Biochemist: The target is cerato-platanin from Polyporales: MRSSTFASVAALLAFPVVHGQDMGTPMNVSVSFDQTYDNPNNSMDLVACSDGINGLITRNGWTTFGQASGFPNIGGSFAVAGFDSPNCGTCWQLSFAATNKTLNVLAIDVAPLGFNIALEAMNVLTNNASVDLGRVEMTAVQVDATGCEQGGVKKLPPSVHG

The starting minibinder is: MTFEEFYDSDDLDEMDRYVAEEFGGDLDRILRGPDGERMLRMMYESAEEAAAQPGLDEADRRRLERMKRLIERYREEIERR

Structure prediction before any mutation:
Amino acid sequence: MRSSTFASVAALLAFPVVHGQDMGTPMNVSVSFDQTYDNPNNSMDLVACSDGINGLITRNGWTTFGQASGFPNIGGSFAVAGFDSPNCGTCWQLSFAATNKTLNVLAIDVAPLGFNIALEAMNVLTNNASVDLGRVEMTAVQVDATGCEQGGVKKLPPSVHG
Amino acid sequence: MTFEEFYDSDDLDEMDRYVAEEFGGDLDRILRGPDGERMLRMMYESAEEAAAQPGLDEADRRRLERMKRLIERYREEIERR
């Protein structure tokens, strides 16, 4: 058990950092798209995860969709029931069996019984067939919030309200 | 009806119709699938926690309450079978 680069972080991930929590049990979900989420200039006030203790304006200062971590891979989720949901900012790995594609999306809004995401995000999963397919079934699993960070070494901003 | 009209509706039959139209024949399959109960429970718990916020305005409180009632309707439909 060499303390690899993974192991220094992964040993902590296996115990203190990761806590072994909720990578989540995969679930079958419905996925649709809404091009409102593709516009980086749209105000975060348009979505459920805007203000309040759990909102993303409050926590991270993200006032527009383009500021949200991982944009345009954002959208509504069944886990966000409404304004100030405790599940605001959770990260969800979507997998589409027909294409074998996987993509992490950040939950910023409400969507009944599944996900409603940026068209660009859904097109990654569907190989640009989203408009023809409309709503499809995918597998979703909650992953650690770092899974929705923009690439590179940047970490998610710390919560300002905890 | 649009999603915004669904989210603001105060008529559960309209809300249910919107969801049924959006999902077509898949609604029953989703609700009765292996993850339907878990999904509904997570949605309900999220709505309850959000509704407990002390500064929540009345419009948002009403929206969360209507969402909870829709979820309860779906739970009852699953249990009838």

Structural biologist: Every structure and outcome here is a computational prediction, and none is a laboratory measurement.

Biochemist: What is the expected affinity change for F23N/A50M?

Structural biologist: A predicted decrease. In helix 2, the binder's F23 lies against target S30, P112, L113 and R135; asparagine trades all that for one hydrogen bond to the P112 backbone. M50 adds packing around target A81 and P86, but binder S46 loses two hydrogen bonds while gaining one. Losing the ring is a plausible cause, though the mutations aren't separated.

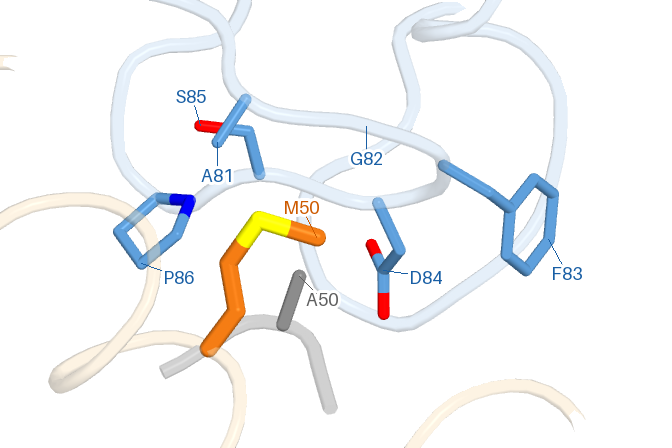
A50M beside target A81 through P86, with the old side chain gray, the new one orange and target residues blue. The close-ups each come from a single predicted structure, whose polar contacts are dashed; the text counts only contacts that most of the models share.

Biochemist: Does A47Y/Q53H/L64T weaken binding?

Structural biologist: Yes, severely, in the prediction. No reliable pose emerges, so the cause is uncertain. Tyrosine may crowd target A81, which the small A47 only grazes, and threonine may not replace leucine's packing against target G82.

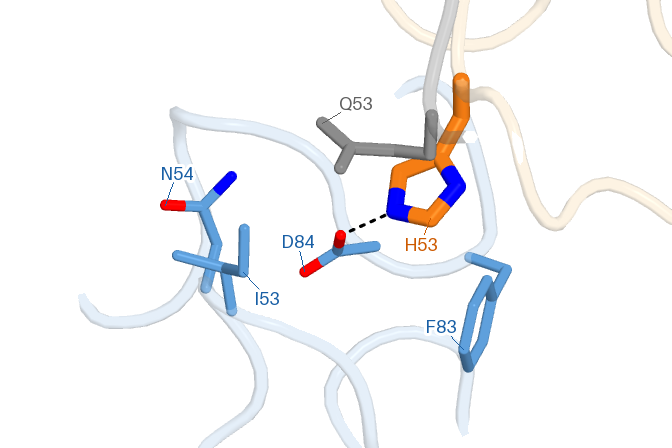
Q53H with target I53, N54, F83 and D84.

Biochemist: For E22Q/M42L/M43A, indicate the direction of any change in binding.

Structural biologist: Steeply downward, with a different modelled pose. Glutamine cannot keep E22's salt bridge to target R135, and both helix 4 positions lose their contact with target F78. Shorter side chains may cover that ring poorly.

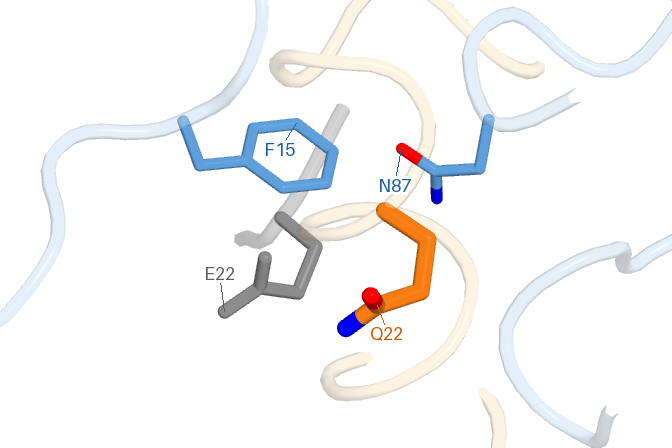
E22Q with target F15 and N87, the old binder laid onto the new pose.

Biochemist: Which direction does binding move with E48D/I71A/Y74F?

Structural biologist: Nowhere; predicted binding stays about flat. None of these positions touches the target consistently, before or after. The pose does change, which their contacts don't explain. We keep the starting design.

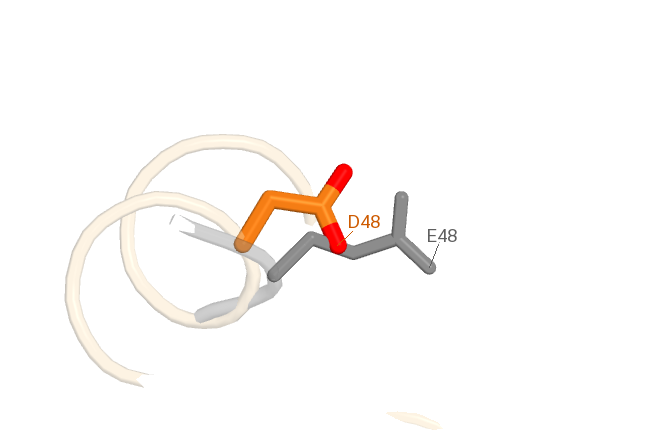
E48D, the old binder laid onto the new pose, with no target residue close enough to draw.

Biochemist: Would F23Y/D60N be considered affinity-maturing?

Structural biologist: Yes, predicted affinity rises, making this the best design so far. Tyrosine keeps a ring against target S30, L113 and R135 and adds hydrogen bonds to the backbone of P112, L113 and G114. N60 rests on target F83 just as aspartate did. I suspect the new hydroxyl helps, but it isn't tested alone.

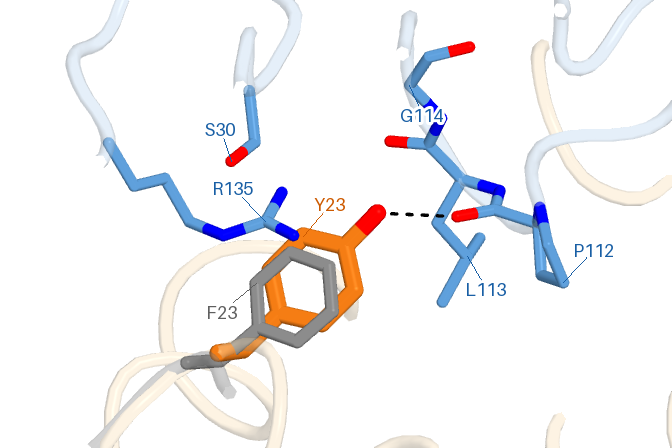
F23Y with target S30, P112, L113, G114 and R135.

Biochemist: On that background, what affinity change is expected for D16E/E22R/D26V?

Structural biologist: An increase in the model, so these carry forward too. In helix 3, D26 has no lasting contact, whereas valine packs against target S30, R135 and E137. Removing a negative charge near E137 may also help. R22 gives up the salt bridge to target R135 but retains the backbone hydrogen bond, and position 16 stays off the interface.

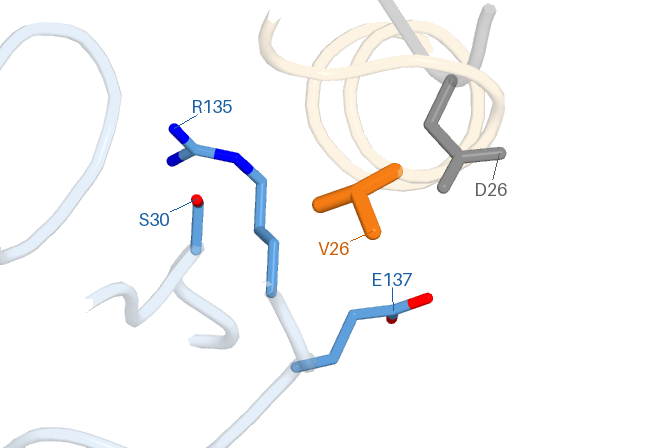
D26V with target S30, R135 and E137.

Biochemist: Does M39L/M43V weaken binding?

Structural biologist: Yes, a large loss is predicted against the best design so far. Both replacements still reach target F78, but L39 loses target M27 and V29, and V43 loses P112 and L113. Binder Y23 also sheds contacts. Branched side chains apparently cannot span this hydrophobic patch as long, flexible methionines do.

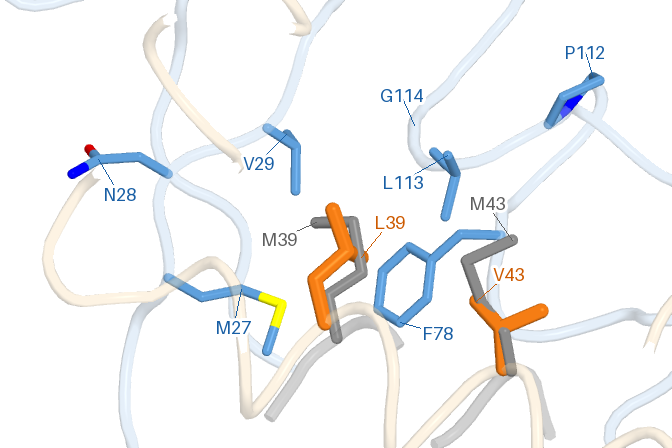
M39L/M43V with target M27, V29, F78, P112 and L113.

Biochemist: For R22K/L40A/S46T, which way does binding go?

Structural biologist: Downward, as computed. The binder's S46 hydrogen-bonds to target S85 and the backbone of A79 and A81. Threonine instead bonds to N87 and packs on A81 and P86, perhaps displaced by its extra methyl. K22 leaves target R135 for N116, and binder Y23 loses its hold on P112 and L113. Position 40 is marginal either way.

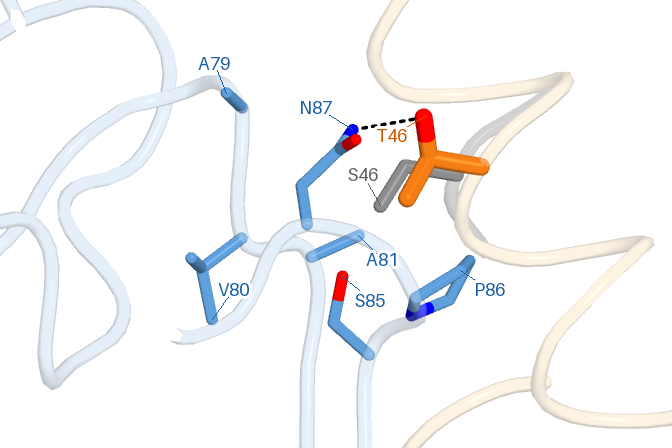
S46T with target A79, A81, S85, P86 and N87.

Biochemist: Which direction does binding move with D35E/E49D/N60Q?

Structural biologist: Sharply downward in the prediction, conservative though these look. E35 still touches target M27 but loses aspartate's hydrogen bond to the N28 backbone. Q60 comes off target F83, while D49 stays on P86. One extra methylene may be enough to spoil a short contact.

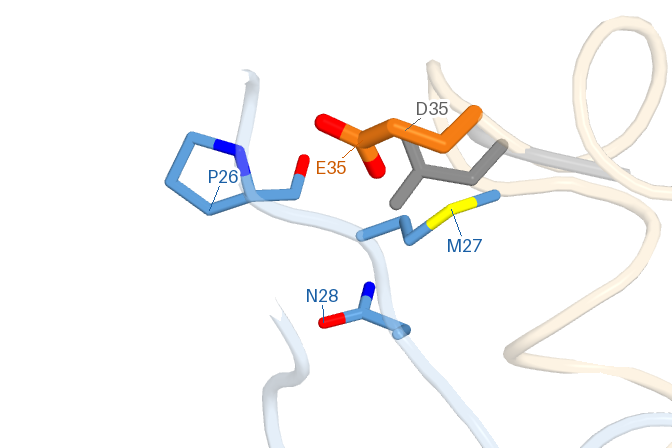
D35E with target P26, M27 and N28.

Biochemist: Would L27W/S46F/A50K mature affinity?

Structural biologist: No, predicted affinity erodes badly, and the model finds no convincing pose. All three add bulk near the target. Phenylalanine also cannot make serine's side-chain hydrogen bonds to the target loop around A81, though I can't single it out.

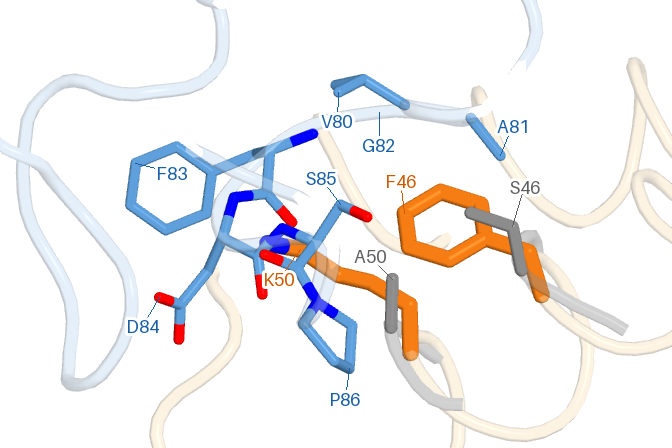
S46F/A50K with target V80 through P86, the variant laid onto the earlier design's pose.

Biochemist: What is the expected affinity change for I30Y/S46T?

Structural biologist: A large predicted decrease, again without a dependable pose. The binder's I30 fits against target N28 and V29, where tyrosine may be too big. S46T has now appeared in two weaker variants, though never alone.

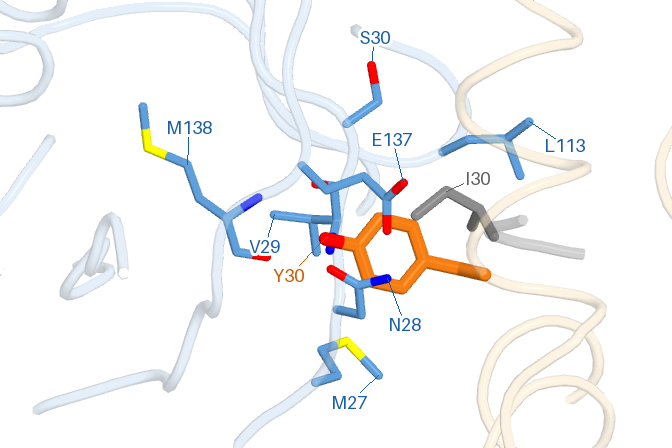
I30Y with target M27 through S30, L113 and E137, the variant laid onto the earlier design's pose.

Biochemist: Does D35V/M43F/E48V weaken binding?

Structural biologist: Yes, modelled binding falls and the binder docks differently. V35 loses both target M27 and the N28 hydrogen bond. F43 leaves target F78, P112 and L113 for N116, suggesting that hydrophobic bulk alone doesn't replace methionine. Position 48 remains out of contact.

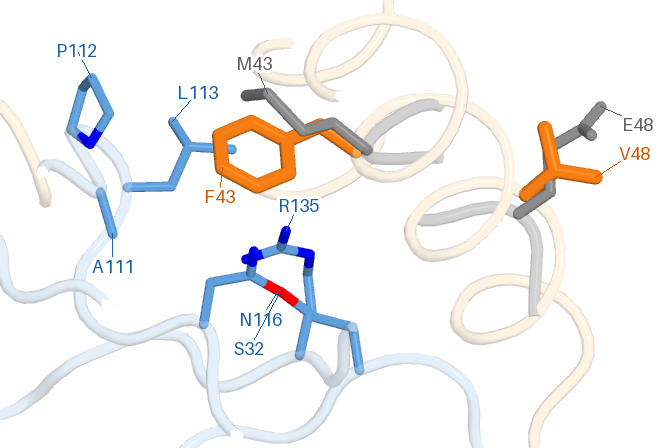
M43F/E48V with target P112, L113 and N116, the old binder laid onto the new pose.

Biochemist: For R22E/M43V/A50H, indicate the direction of any change.

Structural biologist: Strongly downward, by prediction. E22 keeps the backbone bond to target R135 without recovering the salt bridge. V43 again loses target P112 and L113. H50 gains packing and hydrogen bonds along the target's G82 to P86 loop, but binder S46 loses its bond to A81, as in the A50M variant. Bulk at 50 may disturb that serine.

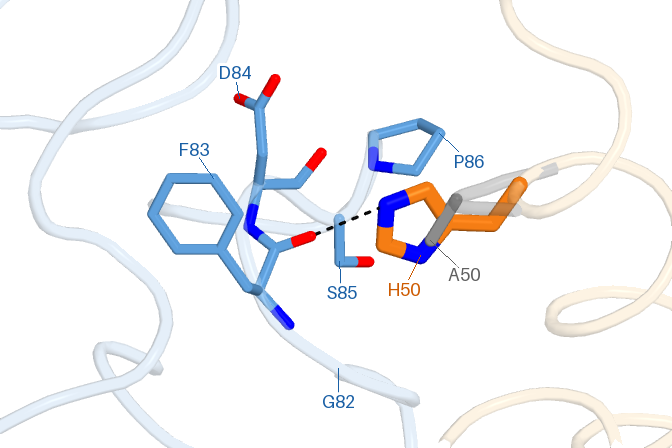
A50H with target G82 through P86.

Biochemist: Which direction does binding move with D28E/A51L/A59R?

Structural biologist: Upward in the model, and this becomes the best design so far. None of the three has a persistent target contact before or after, so contacts don't explain the gain. These residues generally suit helices, but an effect on the binder's fold is only a guess.

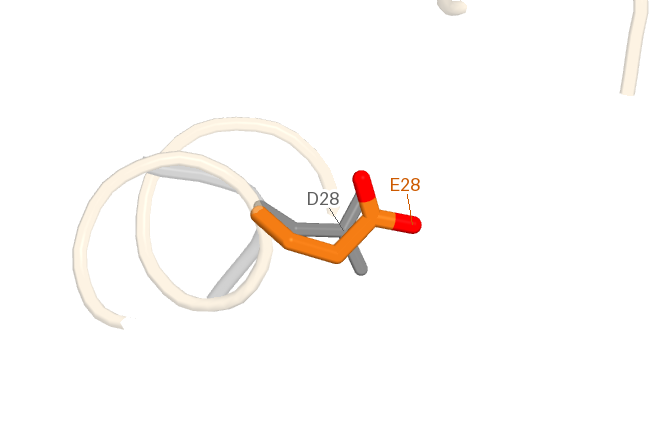
D28E, with no target residue close enough to draw.

Biochemist: Would D35F/Q53M count as affinity-maturing?

Structural biologist: No, predicted affinity drops steeply and the pose shifts. F35 loses target M27 and N28. In the binder's loop, M53 loses glutamine's hydrogen bond to target N54 and its packing on D84. Both mutations put nonpolar groups where polar ones appear useful.

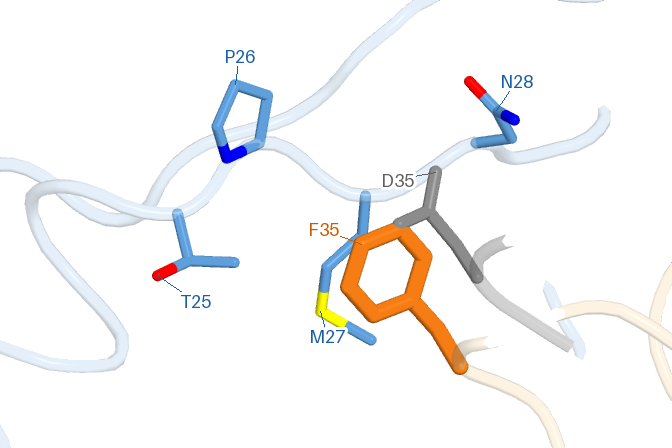
D35F with target T25, P26, M27 and N28.

Biochemist: Which design is best overall?

Structural biologist: The one carrying D16E/E22R/F23Y/D26V/D28E/A51L/A59R/D60N. It is predicted to bind far better than the start, with a confidently modelled interface: MTFEEFYDSDDLDEMERYVAERYGGVLERILRGPDGERMLRMMYESAEEALAQPGLDERNRRRLERMKRLIERYREEIERR

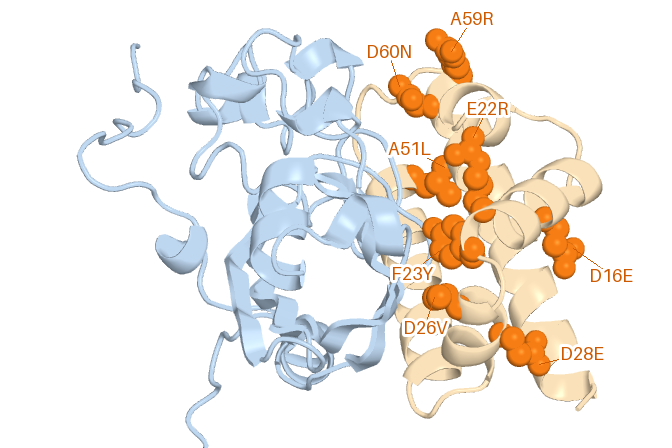
The final complex, target pale blue and binder pale orange, with side chains that differ from the start as orange spheres.

Biochemist: What does this target want from a binder?

Structural biologist: The predictions favor long, flexible hydrophobic side chains, binder M39, M42 and M43, over the target patch formed by M27, F78, P112 and L113. Beside them they favor Y23, a ring that also hydrogen-bonds to the target's P112 backbone, and compact aliphatic V26 and I30 against the target strands carrying V29, S30 and E137.

Around that core, they favor polar residues of the right length: binder D35 for the target's N28 backbone, S46 for A79 and A81, Q53 for N54, and N60 against F83. The starting salt bridge from binder position 22 looks dispensable.

They disfavor replacing the methionines, changing D35 or S46, and adding bulk at binder positions 30, 47 or 50, even where it creates new contacts. Every variant combines mutations, so these preferences for individual positions remain inferences.